# Mutating a minibinder against a histone deacetylase domain-containing protein

The target was a histone deacetylase domain-containing protein from Paracoccaceae.

Target sequence, possibly a single domain: MQNAFCAIRPPGHHAETRTAMGFCYFGNVVVGARHALDAHGLERVAIVDFDVHHGNGTQDLVWEDKRILFCSTQQIPLYPGTGNADETGAFGQIVNVPLPPGSGGPAFRAGFLGRVLPAIDEFAPELILISAGFDAHARDLMANINLTEADFAWATARLCDMADKHCRGRVVSTLEGGYDLGSLASSAAAHVRVLMERGNG

Starting binder sequence: GKRDVYTIMIAILDALAKDPDFAKAAEALKEVIKSDPDKIYGLVLDLNKNSLEYRLYDADGNLLKSSSKGVIKLN

The two are predicted to dock like this:
Amino acid sequence: MQNAFCAIRPPGHHAETRTAMGFCYFGNVVVGARHALDAHGLERVAIVDFDVHHGNGTQDLVWEDKRILFCSTQQIPLYPGTGNADETGAFGQIVNVPLPPGSGGPAFRAGFLGRVLPAIDEFAPELILISAGFDAHARDLMANINLTEADFAWATARLCDMADKHCRGRVVSTLEGGYDLGSLASSAAAHVRVLMERGNG
Amino acid sequence: GKRDVYTIMIAILDALAKDPDFAKAAEALKEVIKSDPDKIYGLVLDLNKNSLEYRLYDADGNLLKSSSKGVIKLN
């Protein structure tokens, strides 16, 4: 199975959301998930968001959609102020992993191993979509989380393990955010390298 | 915004080019995206073993350019 990485400008007034570029739609991972479910006959899709900010927009859109598992790791406290562990969706299909300020790789990986990966394994998605933010990197000063390129690569590889088990190896990633260009670039490169190496063809 | 995606992609490809396994493909793709950054609204990397395949889309979702290897596999 081929993996994909998408970088998309926000749509202008001429942009159409119905154009399939794989499962990459102009800046909206939920549209991609619903396209996979509605147009490609998939029964279950997982969205994993490791942007340092809670993916509250994604959570709101999928709150009542039992076909979509949403897993999100984020700093709390931080904008937008949501993403506590007790926010679980209408069907228990939402997993939030709050990370206190100052958390690094150990806390992040513990949340992934203890919460995110077990939820994916139980849900058995047929496709994994990643909302790939790299602003949890130690050099990104918009937040106080201390991930490294190795942590982003580690998380990507663990999601590829789940995809090999449940999704015929298929992972589609969409770039979200990052404000320090250097750490964004090196972290995204580490992420893409894993997706390439784990791509089956 | 618009220039941020272009700048981000060049920076990502620069970082990938530091790895000998990806350097040739990353440098080739950088040359492709430099042609007219104002028309590129979507860049999809189809991640195959041993290559970076690509699709470039305009604001209307029309395919502008792609690698020549059956790039439209996901639809």

All structures and effects described here were predicted rather than measured, and real binding may differ.

## 1. K2S/A59I

K2S/A59I had a neutral predicted effect, leaving the starting design as the incumbent, the best so far and the parent of the next mutant. Both binder positions lay in loops and made no stable target contact before or after mutation. Binder D21 gained a salt bridge to target R193, without evident benefit.

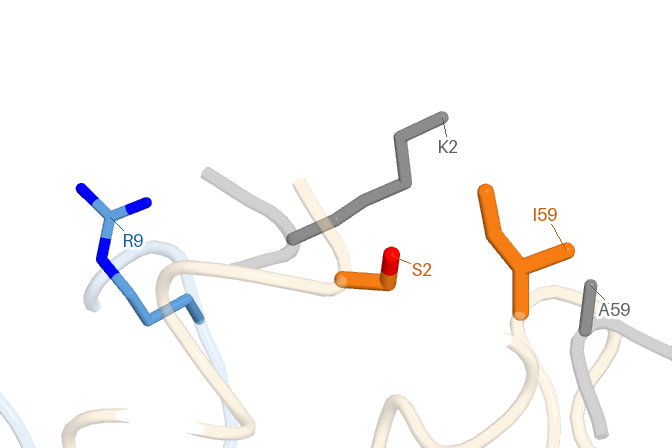
K2S/A59I with target R9, showing old side chains in gray, new ones in orange and the target in blue. Throughout, dashed lines are the polar contacts of just the one model drawn; the description keeps to bonds found in a majority of the models.

## 2. I12E/L47A

I12E/L47A produced a large predicted loss. In the incumbent, I12 on the first helix rested against target A188. Binder L47, on the first strand, shared a backbone hydrogen bond with target N3 and nestled among N3, V192, L195 and M196. The mutant could not be placed reliably on the target. A charge facing a nonpolar surface, a cavity left by alanine, or both may have been responsible.

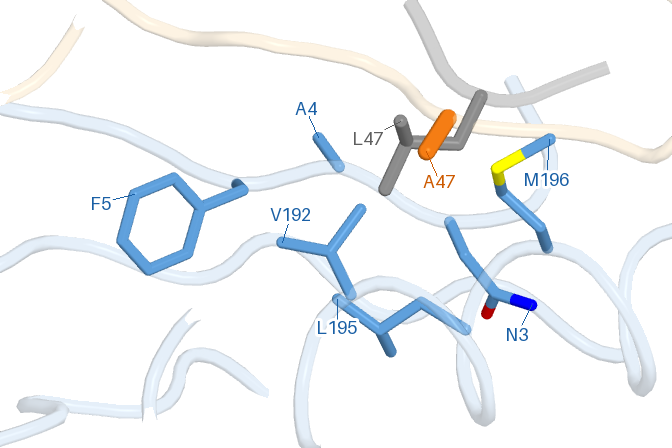
L47A with target N3, F5, V192, L195 and M196.

## 3. D38Q/L43P

For D38Q/L43P, the predicted effect was strongly negative. Binder loop position 38 had no lasting contact in either form. Strand position 43 kept a backbone hydrogen bond to target A7, but the binder shifted: its V5 left target A7, and its Y41 lost both packing and a backbone bond with target R9. Proline lacks an amide hydrogen and constrains the backbone, so it plausibly distorted the pairing between binder and target strands.

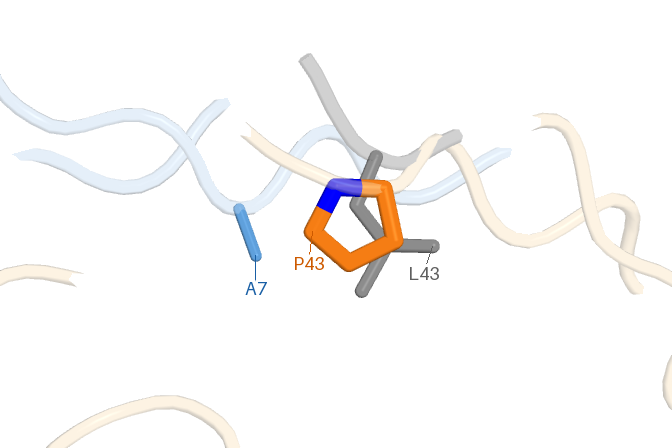
L43P with target A7.

## 4. K2R/P37G/L45Q

K2R/P37G/L45Q gave a large predicted loss. In the binder's loops, R2 only grazed target P10 and P11, and position 37 still had no stable partner. On the first strand, Q45 preserved leucine's backbone bond to target F5 but not its packing there. A polar amide may have been poorly suited to this hydrophobic spot, although added flexibility from glycine could also have contributed.

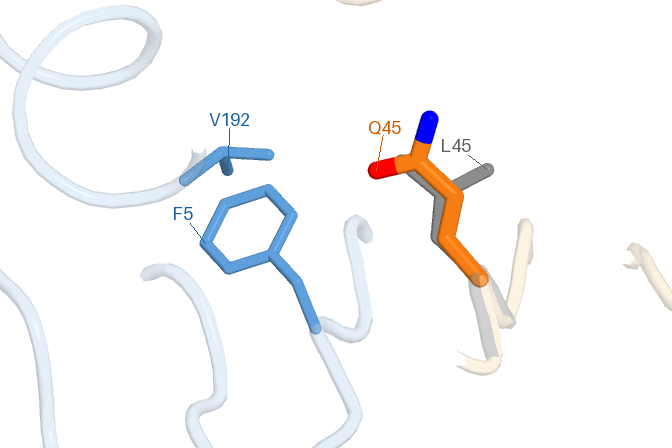
L45Q with target F5 and V192.

## 5. V44E/L45I/Y57K

V44E/L45I/Y57K left the prediction essentially unchanged and was not kept. Binder V44 had lain against target C6 and C24, whereas E44 merely brushed F5 and C6. On the binder's second strand, K57 gave up tyrosine's contact with target M21.

Binder I45, like Q45 earlier, retained the backbone bond to target F5 without the packing. That this was tolerated suggested that nonpolar character at position 45 mattered more than that particular contact.

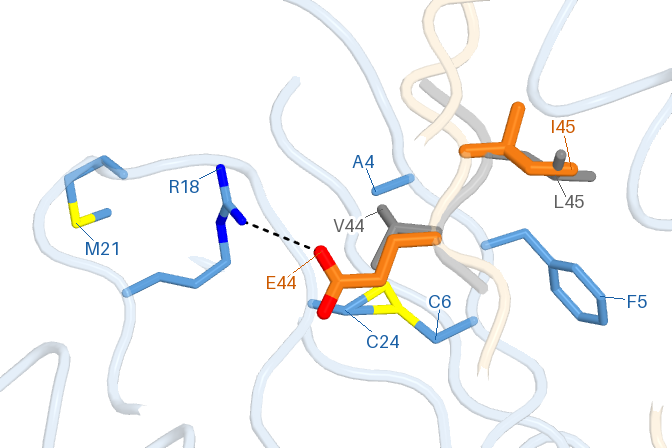
V44E/L45I with target F5, C6, M21 and C24.

## 6. D38L/V44F

The predicted effect of D38L/V44F was negative. Binder L38 found no regular partner, while F44 kept valine's contacts with target C6 and C24 and added A4 and F26. The contacts did not explain the loss. The ring may have been too bulky for the site, a reminder that touching more of a target need not improve the fit.

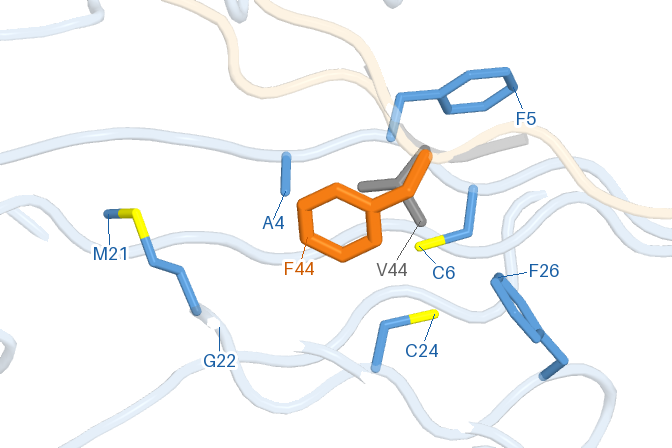
V44F with target A4, C6, C24 and F26.

## 7. K2T/I12T

With K2T/I12T there was no clear predicted gain or loss, and the incumbent stayed. Binder position 2 remained unengaged. In the helix, T12 kept the contact with target A188 and added A189, while binder I8 reached target L175. Position 12 thus appeared to accept a small, uncharged polar residue, perhaps because threonine shares isoleucine's branched shape.

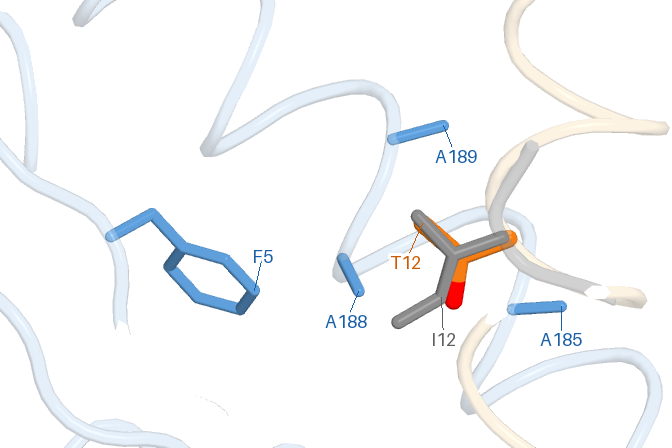
I12T with target A185, A188 and A189.

## 8. N48L/Y57W/N75M

N48L/Y57W/N75M led to a predicted loss. On the binder's first strand, N48 had skimmed target Q2 and M196, and L48 settled against Q2 and G201. Binder position 57 traded target M21 for F23, and the terminal M75 formed no stable contact. The larger, more hydrophobic side chains found some new partners, but the contacts singled out no cause for the loss.

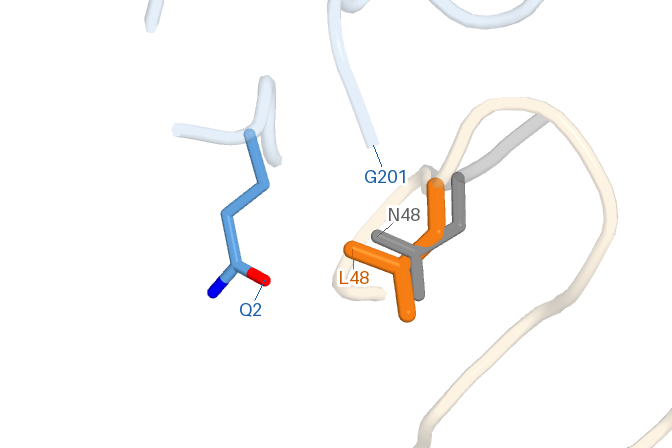
N48L with target Q2 and G201.

## 9. A15E/F22Y/D46F

A15E/F22Y/D46F produced a predicted gain and became the incumbent, carrying all three mutations forward. In the binder's helix, E15 extended alanine's contact with target A185 to S186. Binder loop residue Y22 still lay against target R193 and M196 and added a hydrogen bond to E197, as tyrosine's hydroxyl allows.

On the binder's first strand, D46 had touched only target Q2, while F46 also covered A4 and M21, nonpolar partners suited to an aromatic ring. Binder I12 and N48 picked up target A185 and G201, respectively. Each mutation was chemically plausible, but none could be credited alone.

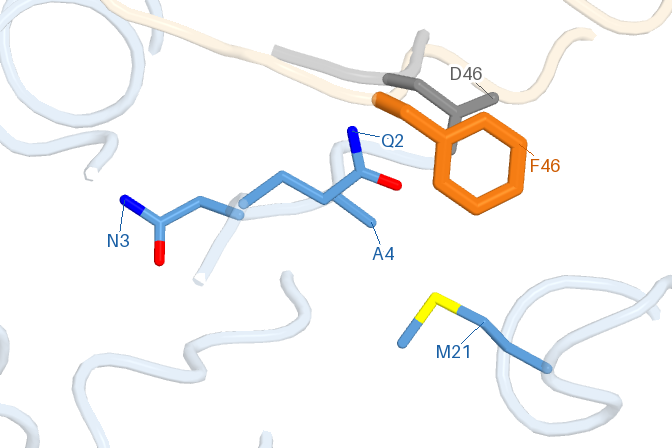
D46F with target Q2, A4 and M21.

## 10. M9F/E15H

M9F/E15H had a negative predicted effect relative to the new incumbent. Both binder helix positions kept their partners, target A7 for F9 and target A185 and S186 for H15. However, binder A11 lost contact with target L181. The rigid rings may have seated the helix less well than the flexible side chains they replaced.

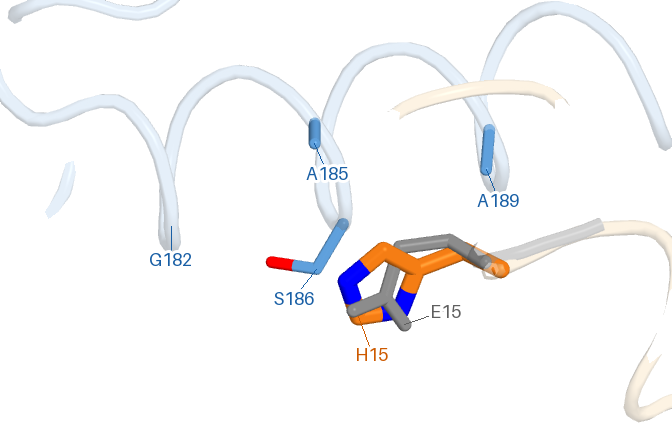
E15H with target A185 and S186.

## 11. R3L/L52Y

R3L/L52Y was predicted to be neutral and was not adopted. Binder loop residue R3 had hydrogen-bonded to the backbone of target Y179 and leaned on L181. Leucine kept only the L181 contact, so the hydrogen bond seemed dispensable. On the binder's second strand, Y52 made only glancing contact with target M196, just as leucine had.

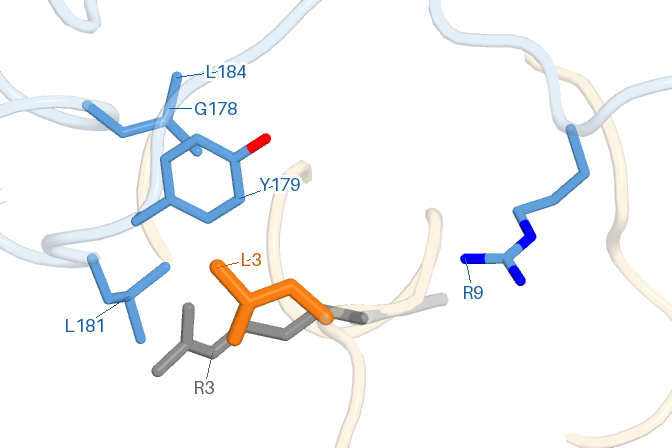
R3L with target Y179 and L181.

## 12. K2R/L45M/E53Q

K2R/L45M/E53Q made little predicted difference, so the incumbent remained. Binder M45 kept the backbone bond to target F5 and added packing against F5 and V192, consistent with a site that accepts several hydrophobic side chains. Binder R2 came near the likewise positive target R9, which may have offset any benefit. Position 53, on the binder's second strand, only brushed target Q2 in either form.

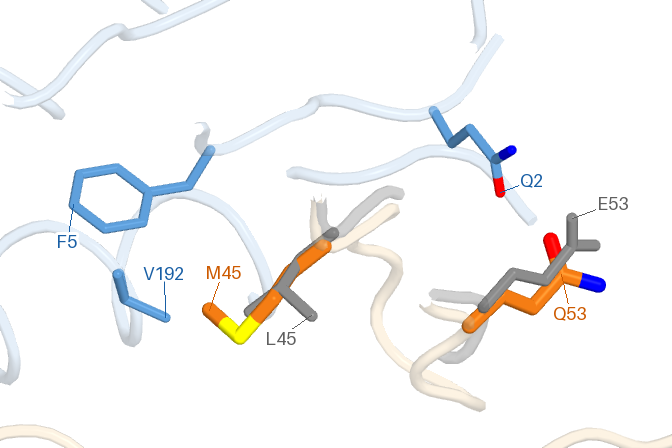
L45M/E53Q with target Q2, F5 and V192.

## 13. A11E/F46D/K69G

A11E/F46D/K69G resulted in a predicted loss. Binder helix residue E11 still met target L181, and loop position 69 stayed unengaged. Restoring aspartate at binder position 46 removed its contacts with target A4 and M21, although binder Y57 regained M21. This supported a role for F46 without isolating it, since a new charge beside target L181 could also have been costly.

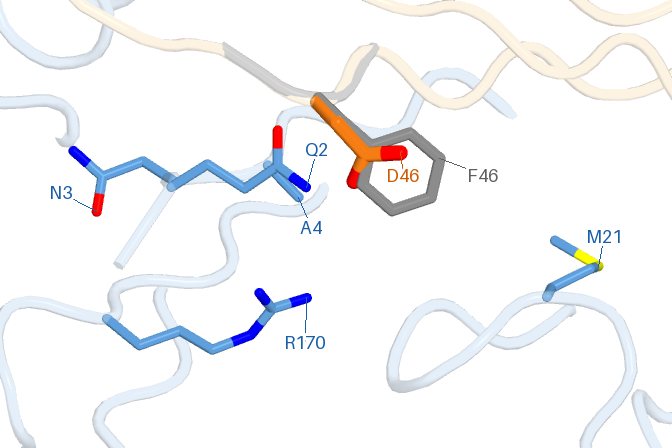
F46D with target Q2, A4 and M21.

## 14. E15R/L45N

For E15R/L45N, the predicted loss was large. Binder E15 had rested on target A185 and S186, and binder L45 had paired with the backbone of target F5. No trustworthy arrangement emerged for the mutant, so its contacts could not be read. The result echoed the L45Q mutant, again suggesting that a polar amide did not suit position 45, though the charge reversal at 15 may have shared the blame.

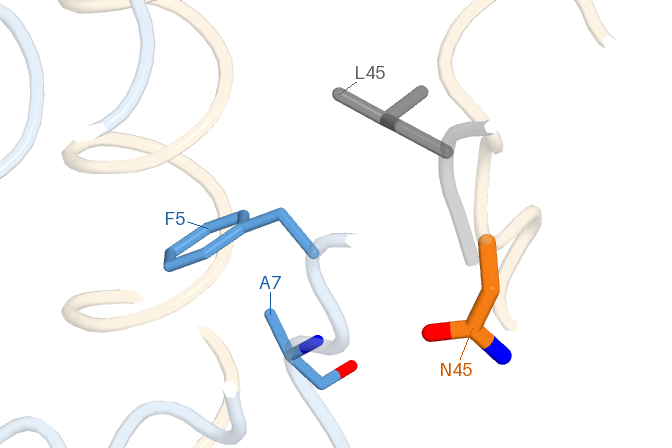
L45N, overlaid on the incumbent's pose, with target F5 and A7.

## 15. K2L/R3K/A59Y

The predicted effect of K2L/R3K/A59Y was negligible, and these loop mutations were not retained. Binder L2 gained a contact with target Y179, while binder K3 kept target L181 but lost arginine's hydrogen bond to Y179. Binder Y59 scarcely reached target P11, and binder Y41 no longer packed against target R9. These small changes may have cancelled out.

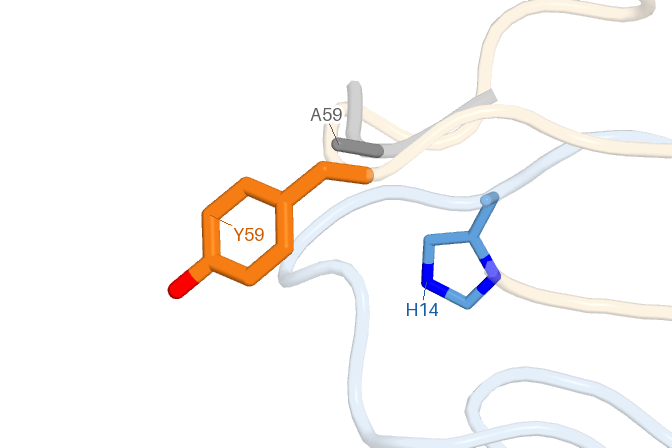
A59Y with target H14.

## 16. N48S/L52I

N48S/L52I had a positive predicted effect and replaced the incumbent. Binder position 48 moved from target G201 to G199, and I52 sat against target M196, which leucine had only grazed. Binder L16 also reached M196, and binder E53 formed a hydrogen bond to target Q2. In exchange, binder F46 lost its packing with target Q2, as did binder L47 with target N3 and V192.

The smaller serine and the differently branched isoleucine may have fitted better around the end of the target's last helix and its tail, though their contributions were not separated.

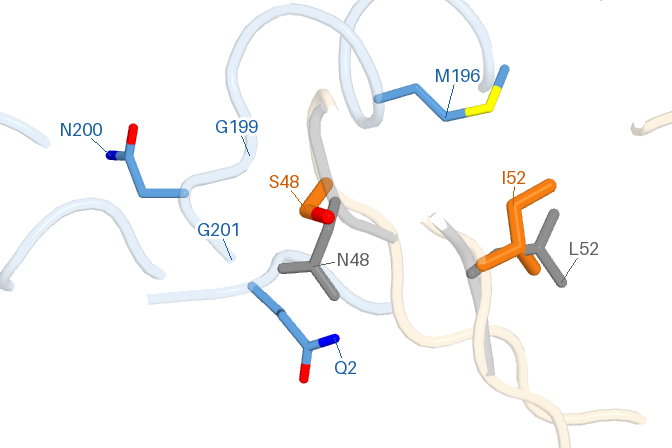
N48S/L52I with target Q2, M196, G199 and G201.

## What the predictions favored

The best design overall carried A15E/F22Y/D46F/N48S/L52I, a predicted gain over the start with a confidently modelled interface.

Final binder sequence: GKRDVYTIMIAILDELAKDPDYAKAAEALKEVIKSDPDKIYGLVLFLSKNSIEYRLYDADGNLLKSSSKGVIKLN

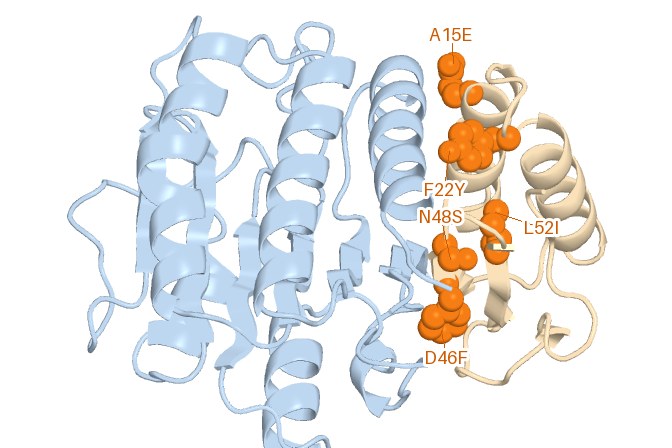
The final complex, with the target in pale blue, the binder in pale orange and side chains that differ from the start as orange spheres.

The predictions favored a binder strand whose Y41, L43, L45 and L47 paired backbone to backbone with target R9, A7, F5 and N3. Along it, the better designs had a nonpolar residue at 45, an aromatic ring at 46 against target M21, and leucine at 47 against target L195 and M196, with a small serine following at 48 in the best.

The binder's helix supplied a mostly nonpolar face: V5 and M9 on target A7, I8 on L184, A11 on L181, and I12 on A188 and A189, with threonine tolerated at 12. Binder E15 lay on target A185 and S186. Binder L16, Y22 and I52 gathered around target M196, flanked by a salt bridge from binder D19 to target R193 and a hydrogen bond from Y22 to target E197.

The predictions most strongly disfavored mutants with proline at binder position 43, a polar amide at 45, or a charge at 12 together with a shortened side chain at 47. Smaller losses accompanied rings at 44 or at 9 and 15, aspartate restored at 46, and bulkier residues at 48 and 57. Every mutation was tested alongside others, so these preferences remained inferences.